User: The target is a PASTA domain-containing protein from an unclassified Streptomyces.

Target sequence: MSWLGPSTADEVTVPDVVGLIVTEARKVAWEAGVVIAASDPDGPPVGALTWPGVWVVTAQSPAPGSRMRRLGSLVIEFREVQVPDGTPPAP

Starting nanobody, numbered sequentially along the chain: QVQLVESGGGLVQAEGSLRLSCLVSGDIFPYGLMGWYRQAPGKQREFVARIDFDGDTLYADSVRGRFTISKDNSKKTLYLQMGSLQPEDTAVYYCRLNLYYSYWGQGTQVTVSS

Folding the sequences together gives this model.
């Protein structure tokens, strides 16, 4: 296999995505070499479960700072947050 | 607008210590999850430590027992006390705040000579 994602290491350090909106969490996870996933592997993907609306990551597994396989699944829990016009808060 | 400014980096011998500081400007301190990341040459940026608004801490396996994260809300400052430093700790260290989005500092260089 000649290319496996943005990281080429066999293992990566799990990022901390708790507190981020899910769209941001997915970017952070990808940059660290892992893929955000929902808990049910046979269910809808995270993108489908967290649309429409604004969703915030409330928990993750494995914990930040642990080691995991590159391109492995970082499983998150999330909840919808209420925003005035359905737009995420500005950074 | 949120700005995070790190300081306290430098050159240190193996087994030495440093304390990093991160000053947060803006009104969102201490409402987010705050932490430290690091990036060594040729590697992806990686998680080091987090402290939440309740003061609960979490550390990467590679630094647990050697590094201590803390904050001083009155000074709007996040700290990382780094002890027992090894050459593999050499990196640019970044302050980070998670509050819906990631907010990053500019980084401070830590170099550990053997």
């Amino acid at each position: 296999m000649s290319w496996l994602g943005p990281s080429t290491a066999d293992e990566v350090t799990v990022p901390d995505v708790v507190g981020l909106i899910v769209t941001e969490a997915r970017k952070v996870a990808w940059e660290a070499g892992v893929v955000i996933a929902a808990s049910d592997p046979d269910g809808p993907p995270v993108g489908a479960l967290t649309w429409p609306g604004v969703w915030v990551v409330t928990a993750q597994s494995p914990a930040p700072g642990s080691r995991m396989r590159r391109l492995g699944s970082l499983v998150i829990e999330f909840r919808e947050v209420q925003v005035p016009d359905g737009t995420p808060p500005a950074p | 607008q949120v700005q995070l400014v790190e300081s306290g980096g430098g050159l240190v011998q193996a087994e030495g210590s440093l304390r990093l500081s991160c000053l947060v400007s803006g009104d969102i301190f201490p409402y987010g999850l705050m932490g430290w990341y690091r990036q060594a040459p040729g590697k992806q940026r990686e998680f080091v430590a987090r402290i939440d608004f309740d003061g609960d801490t979490l550390y990467a396996d590679s630094v647990r027992g050697r590094f201590t994260i803390s904050k001083d809300n009155s000074k709007k400052t996040l700290y990382l006390q780094m002890g027992s430093l090894q050459p593999e700790d050499t990196a640019v260290y970044y302050c980070r705040l998670n509050l819906y989005y990631s907010y990053w500092g500019q980084g401070t260089q830590v170099t550990v000579s053997s």

Advisor: Every structure and outcome here is computed rather than measured, with each effect judged by comparing predicted interfaces.

User: The first round puts Y31D into the binder's CDR1. What happens?

Advisor: Tyr31 has no steady contact with the target. The variant ranks about level with the start, which remains the baseline. Asp31 finds no partner either. Elsewhere, binder Tyr37 and Phe47 lose their contacts with target Asp16, at no apparent cost.

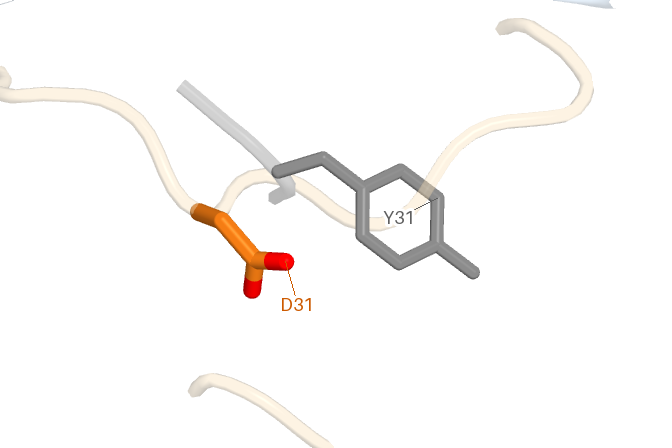
Y31D, with the old side chain gray and the new one orange; target residues, blue in close-ups, are too distant to appear. These views use one predicted model apiece and draw its polar contacts as dashes; the discussion ignores those that don't recur across predictions.

User: What if Y31D comes with P30S and, in CDR2, D54N?

Advisor: Binder Pro30, Tyr31 and Asp54 all lack a steady target contact. The combination ranks better and becomes the baseline. None of the replacements engages the target, so the contacts don't explain the gain.

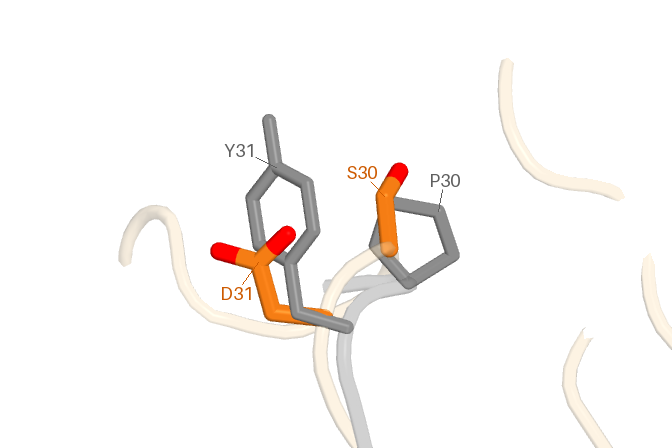
P30S and Y31D, with the old binder laid onto the new pose and no target residue in range.

User: How about R50M in CDR2?

Advisor: Arg50 lies against target Asp16 and forms a salt bridge with it. The mutation is expected to reduce affinity and is dropped. The nanobody adopts a different pose, with Met50 against target Gly19 and Val56. Neutral methionine cannot pair with a carboxylate as arginine does, which suggests that the salt bridge helps set the binder's orientation.

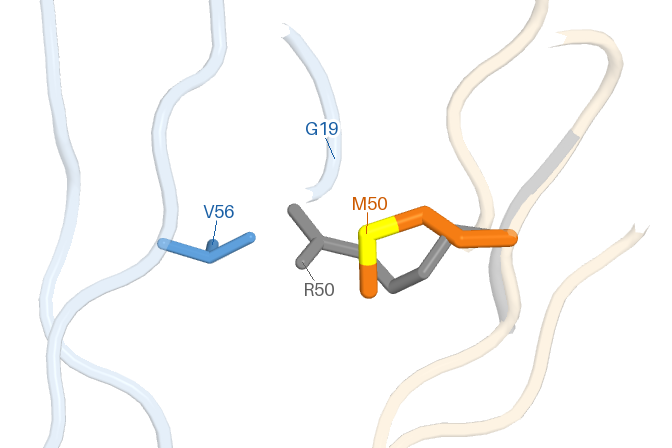
R50M near target Gly19 and Val56, with the old binder laid onto the new pose.

User: What do R96D and Y101H do in CDR3?

Advisor: In the baseline, Arg96 hydrogen-bonds to the backbone of target Asp16, while Tyr101 rests against target Ile21, Glu24, Pro89, Ala90 and Pro91. The pair ranks far worse and is discarded. No reliable pose emerges. Aspartate would bring negative charge near an acidic residue, and histidine offers a smaller, more polar ring, so either could be responsible.

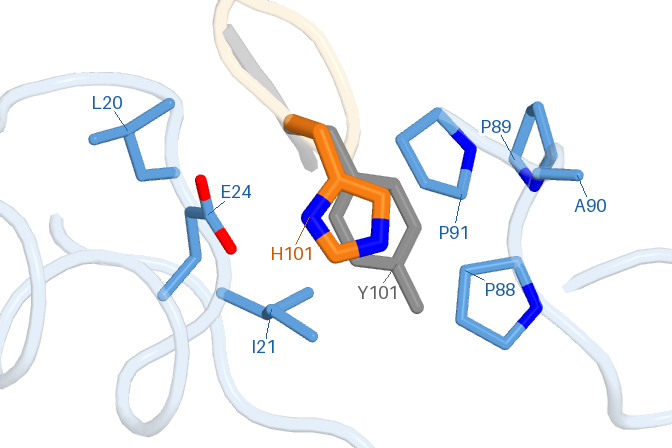
Y101H overlaid on the baseline pose, among target Ile21, Glu24, Pro89 and Pro91.

User: And N98Y with Y100M, in the same loop?

Advisor: Asn98 hydrogen-bonds to the target backbone at Asp16 and Val18 and touches Gly19 and Leu20. Binder Tyr100 pairs its backbone with that of target Gly19 and Ile21, and contacts Ile21, Val56 and Pro89. The modelled interface deteriorates sharply, so the baseline stands. The binder can no longer be placed with confidence. Tyrosine may be too bulky to replace asparagine against the backbone, and methionine lacks a flat ring for the nonpolar patch.

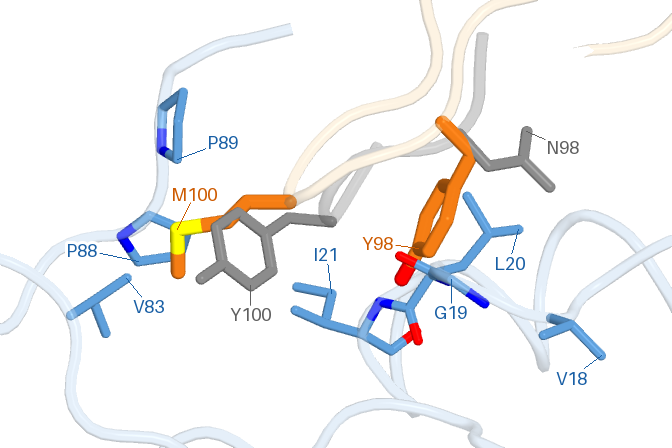
N98Y and Y100M on the baseline pose, near target Val18, Gly19, Leu20 and Ile21.

User: What comes of L58V in CDR2 plus S102N in CDR3?

Advisor: Leu58 leans on target Pro64, and Ser102 only grazes target Leu20, Glu24 and Val28. This variant underperforms badly in silico and is set aside. Its pose is uncertain. The shorter valine may fall short of the proline, or asparagine may crowd the target surface beside binder position 102.

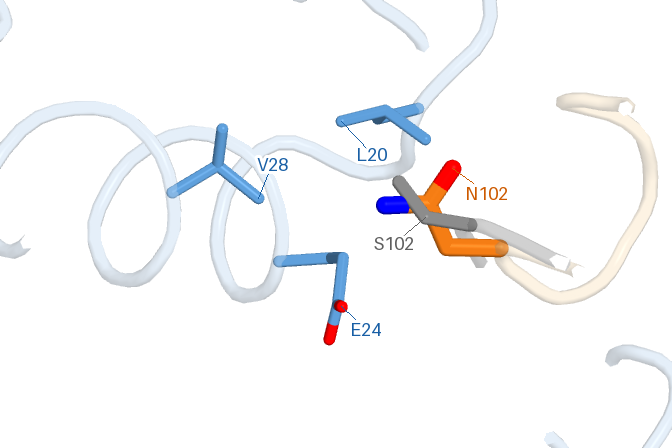
S102N on the baseline pose, facing target Leu20, Glu24 and Val28.

User: What does R96Q do by itself?

Advisor: It replaces the arginine that bonds to the backbone of target Asp16. Affinity is expected to fall steeply, so Arg96 stays. The prediction settles on no convincing pose. Glutamine can also donate hydrogen bonds, so arginine's reach or positive charge probably matters. Losing arginine could likewise have been enough to account for the earlier R96D and Y101H result.

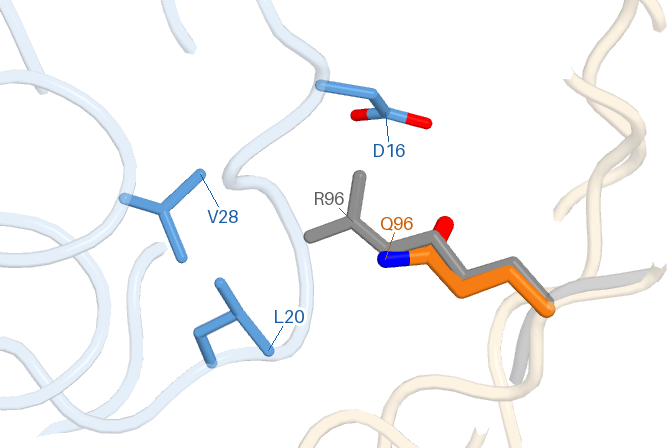
R96Q on the baseline pose, with target Asp16, Leu20 and Val28.

User: And Y101K alone?

Advisor: Tyr101 spans target Ile21, Glu24 and the stretch from Pro89 to Pro91. Lysine ranks far worse and is not kept. Although it might have paired with target Glu24, no dependable complex is predicted. The site seems to prefer a broad aromatic face, which suits proline rings and isoleucine, to a flexible charged chain.

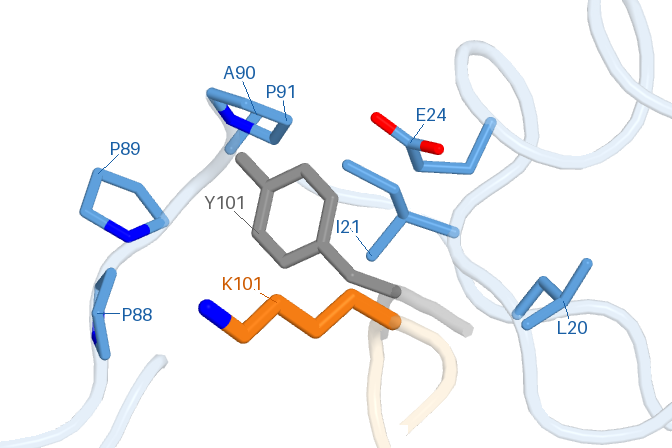
Y101K beside target Ile21, Glu24, Pro89 and Pro91.

User: The next round combines N98H, L99I and Y103K in CDR3. How does it fare?

Advisor: Asn98 bonds to the backbone of target Asp16 and Val18, Leu99 brushes target Gly19, and Tyr103 sits against target Pro91. The modelled interface deteriorates greatly, and the baseline is unchanged. There is no trustworthy pose to inspect. Histidine may miss asparagine's hydrogen-bond geometry, but the branching of isoleucine or the loss of the tyrosine ring could also contribute.

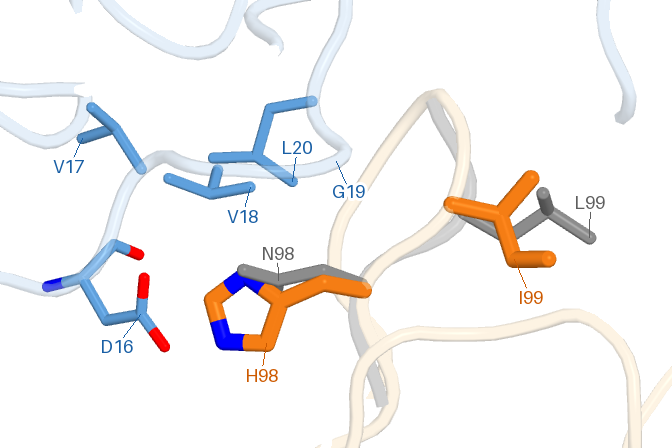
N98H and L99I on the baseline pose, along target Asp16 through Leu20.

User: What about L99F on its own?

Advisor: Leu99 makes only glancing contact with target Gly19. Phenylalanine outperforms it in silico and joins the baseline. Phe99 reaches target Thr87, binder Ile28 gains target Pro88, and binder Tyr100 trades target Pro89 for Pro84. The larger ring plausibly helps the target's proline-rich tail settle against the binder.

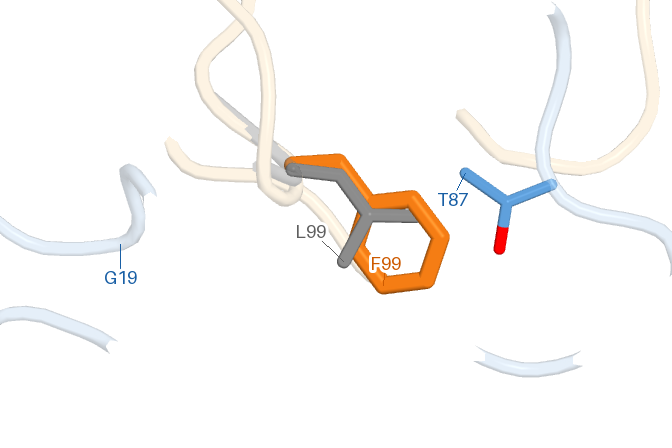
L99F with target Gly19 and Thr87.

User: From there, what do Y100S and Y103P do?

Advisor: Besides its backbone pairing, Tyr100 now contacts target Ile21, Val56, Val83 and Pro84. Binder Tyr103 touches target Pro88 and Pro91 and bonds to the backbone of Pro88. The variant ranks far worse, so both tyrosines stay. Its placement is unresolved. Stripping out the rings probably removes much nonpolar packing, and proline may also distort the end of CDR3.

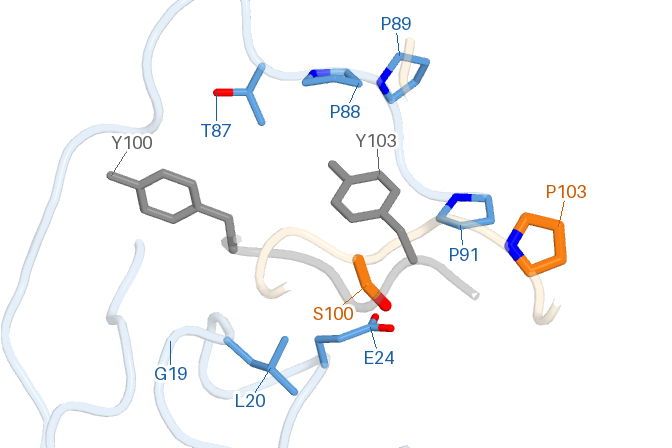
Y100S and Y103P on the baseline pose, near target Gly19, Pro88 and Pro91.

User: And N98M together with Y100T?

Advisor: Both old residues hydrogen-bond to the target backbone between Asp16 and Ile21, and Tyr100 also covers the neighbouring nonpolar patch. These mutations are expected to reduce affinity greatly and are rejected. No pose is well supported. Methionine cannot reproduce the amide's hydrogen bonds, and threonine covers much less surface than tyrosine, so both are plausible causes.

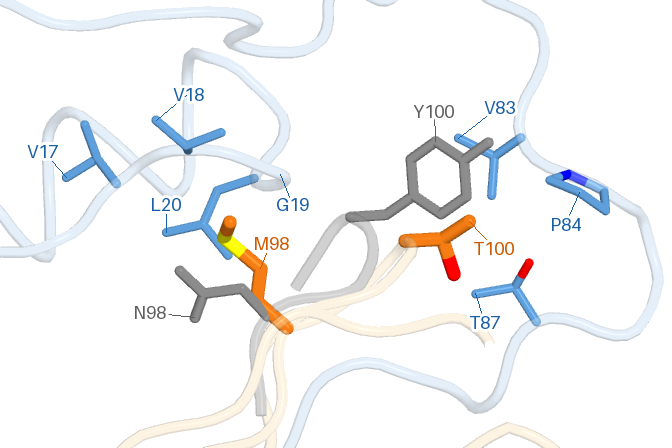
N98M and Y100T on the baseline pose, near target Val18, Gly19, Val83 and Pro84.

User: What happens with L33F in CDR1, alongside F99E and Y103F?

Advisor: Leu33 touches target Val18, Phe99 meets target Thr87, and Tyr103 engages target Pro88 and Pro91. The trio underperforms heavily in silico and is not carried forward. Phe33 contacts target Val18 and Gly19, Glu99 scarcely reaches Gly19, and Phe103 keeps only Pro91. Binder Arg50 and Asn98 gain some packing, but its framework loses contacts with target Thr13 and Asp16. A looser hold on the tail may be to blame, as may extra bulk at binder position 33.

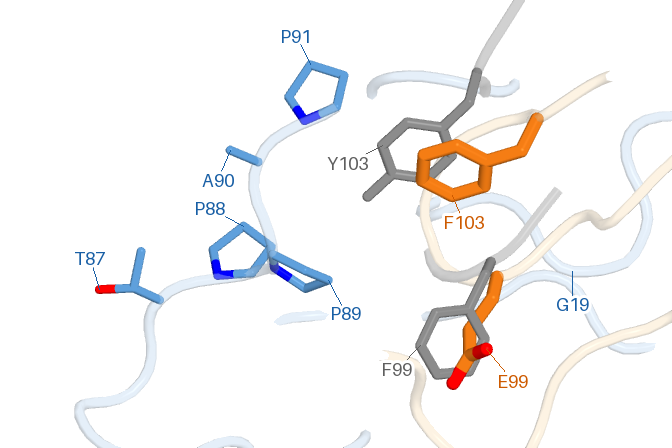
F99E and Y103F with target Gly19, Thr87, Pro88 and Pro91.

User: How about L33A with M34I?

Advisor: Leu33 rests on target Val18, while binder Met34 has no steady partner. The modelled interface improves, making this the baseline. Ala33 still touches Val18, and Ile34 stays out of contact. Binder Arg50 gains target Val18, Phe53 gains target Thr58 and Asn98 gains target Gly19, though framework residues Glu46 and Phe47 give up contacts. A smaller residue 33 may let its neighbours close in, but an indirect effect of Ile34 is also possible.

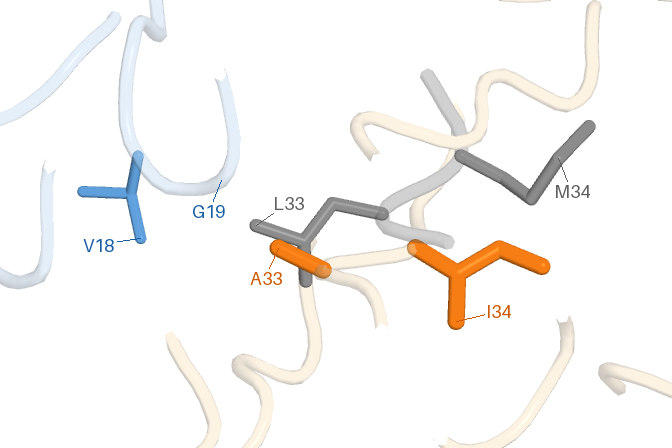
L33A and M34I with target Val18 and Gly19.

User: What do F29L, G32A and S102A do together?

Advisor: Phe29 and Gly32 in CDR1 make no steady target contact, and Ser102 skims target Leu20 and Pro91. The set is expected to enhance affinity and enters the baseline. Leu29 and Ala32 remain unengaged, and Ala102 just brushes Leu20. Binder Tyr100 regains target Pro89 and loses Thr87, while binder Ile28 leaves target Pro88. These small shifts don't clearly explain the gain.

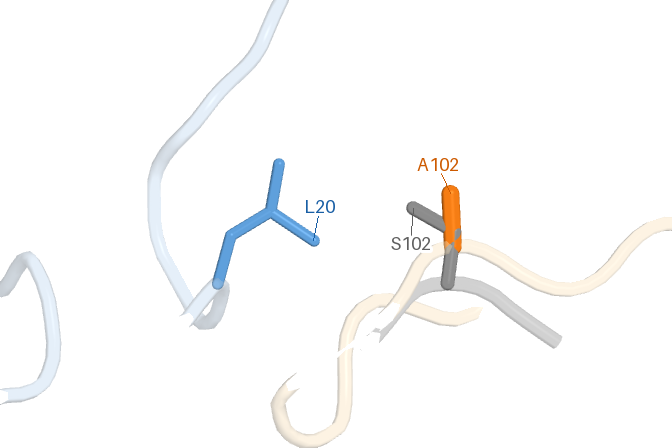
S102A next to target Leu20.

User: What is the result of A33W, F53H and R96I?

Advisor: Ala33 touches target Val18, Phe53 lies on target Thr58, and Arg96 bonds to the backbone of target Asp16. The variant ranks far worse, leaving the baseline in place. It yields no credible pose. Given R96Q, losing the arginine may suffice, although tryptophan could also crowd Val18. The effect of His53 cannot be separated out.

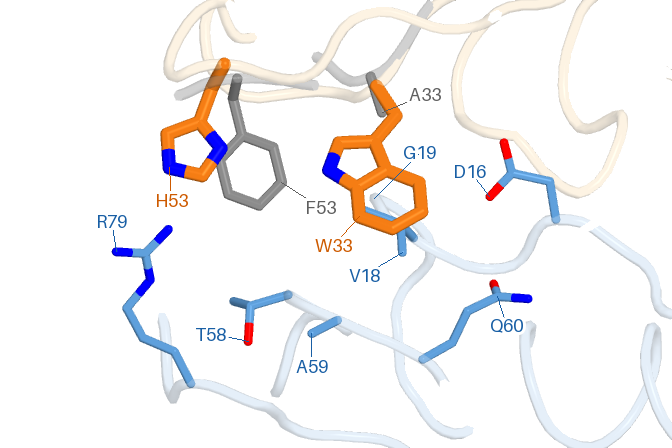
A33W and F53H on the baseline pose, near target Val18, Thr58 and Gln60.

User: And R50N, N98A and Y101M?

Advisor: Arg50 pairs with target Asp16 and touches Val18, and binder Asn98 bonds to the backbone of both. Tyr101 contacts target Ile21, Glu24 and Pro91. Predicted affinity drops sharply, and none of the mutations is kept. Asn50 hydrogen-bonds to Asp16, Ala98 only touches target Gly19, and Met101 retains just Glu24. Binder Arg96 takes up a salt bridge with Asp16, apparently too little to offset the lost backbone bonds and aromatic packing.

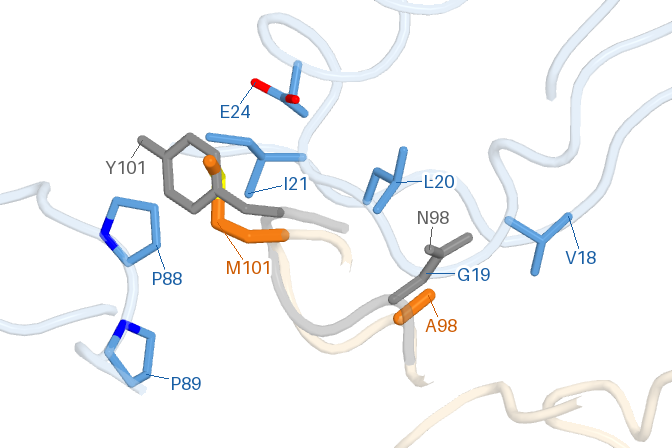
N98A and Y101M with target Val18, Gly19, Ile21 and Glu24.

User: What about R50L with D52G in CDR2?

Advisor: Arg50 holds its salt bridge to target Asp16, while Asp52 only grazes target Val18. The pair underperforms severely in silico, so the baseline holds. The pose shifts, with Leu50 on target Pro64, Gly52 out of contact and binder Tyr100 parted from target Pro89. As with R50M, losing the charge probably unseats the binder, and glycine may loosen the loop further.

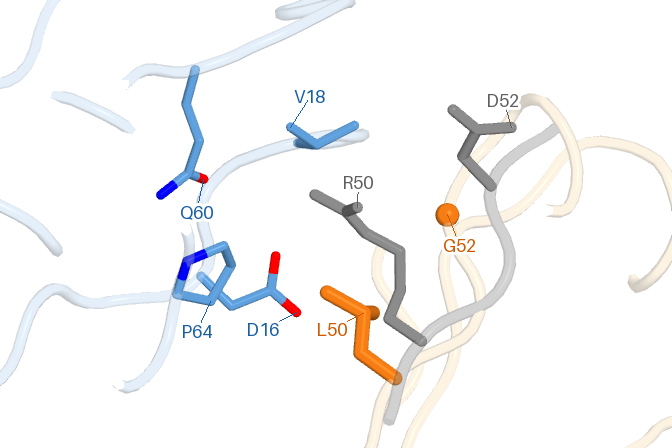
R50L and D52G with target Asp16, Val18, Gln60 and Pro64.

User: What does Y101W do?

Advisor: Tyr101 sits against target Ile21, Glu24 and Pro91. The ranking is essentially unchanged, and the baseline keeps tyrosine. Trp101 preserves those contacts and adds a hydrogen bond to the backbone of target Pro89, without evident benefit. Set beside the lysine result, this suggests that a large aromatic ring is what counts here.

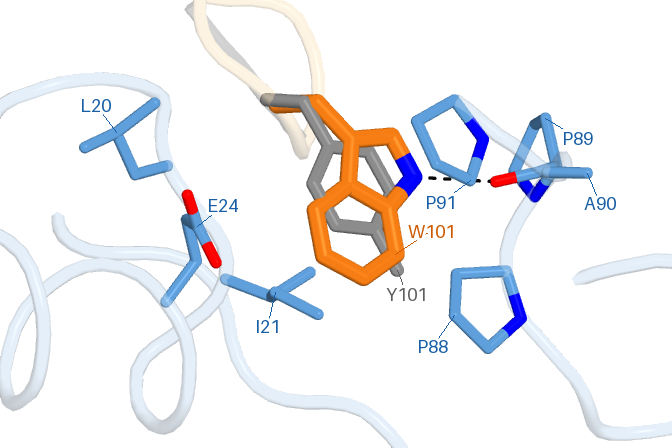
Y101W among target Ile21, Glu24, Pro89 and Pro91.

User: Which design ranks best overall?

Advisor: The one carrying F29L, P30S, Y31D, G32A, L33A, M34I, D54N, L99F and S102A. It ranks far better than the start, and its interface is predicted with confidence.

Its sequence: QVQLVESGGGLVQAEGSLRLSCLVSGDILSDAAIGWYRQAPGKQREFVARIDFNGDTLYADSVRGRFTISKDNSKKTLYLQMGSLQPEDTAVYYCRLNFYYAYWGQGTQVTVSS

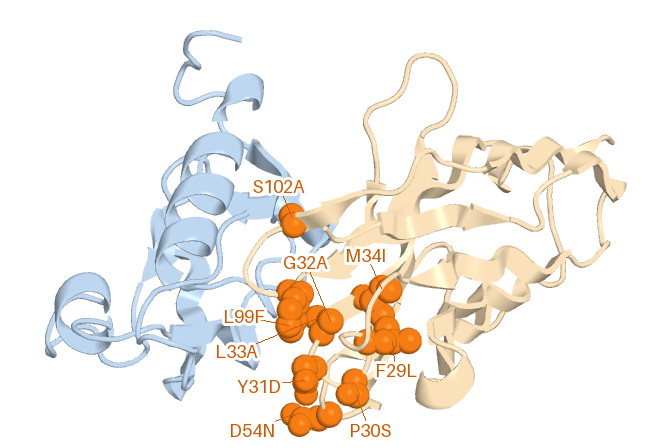
The whole final complex, with the target pale blue, the binder pale orange and side chains that differ from the start as orange spheres.

User: So what does this target want from a binder?

Advisor: The predictions favor a polar grip on the target loop from Asp16 to Ile21. Binder Arg50 supplies the salt bridge to Asp16, while Arg96, Asn98 and the main chain of Tyr100 hydrogen-bond to the loop's backbone. Large aromatics are favored alongside, with binder Tyr100 on target Ile21, Val56, Val81, Val83 and Pro89, and tyrosine or tryptophan at binder position 101 against target Ile21, Glu24 and Pro91. Binder Phe53 and Leu58 add nonpolar packing on target Thr58, Ala63 and Pro64.

The modelled gains come from around this core. Phenylalanine is favored at binder position 99, although its contact with target Thr87 is not a steady part of the final interface. Alanines at binder positions 33 and 102 also fit, though each arrives with other mutations.

The predictions argue most directly against removing binder Arg50 or Arg96, or trading the ring at 101 for lysine, since single mutations isolate those effects. Combined mutations also warn against replacing Asn98 or Tyr100, shortening Leu58, losing Tyr103 or adding bulk at position 33.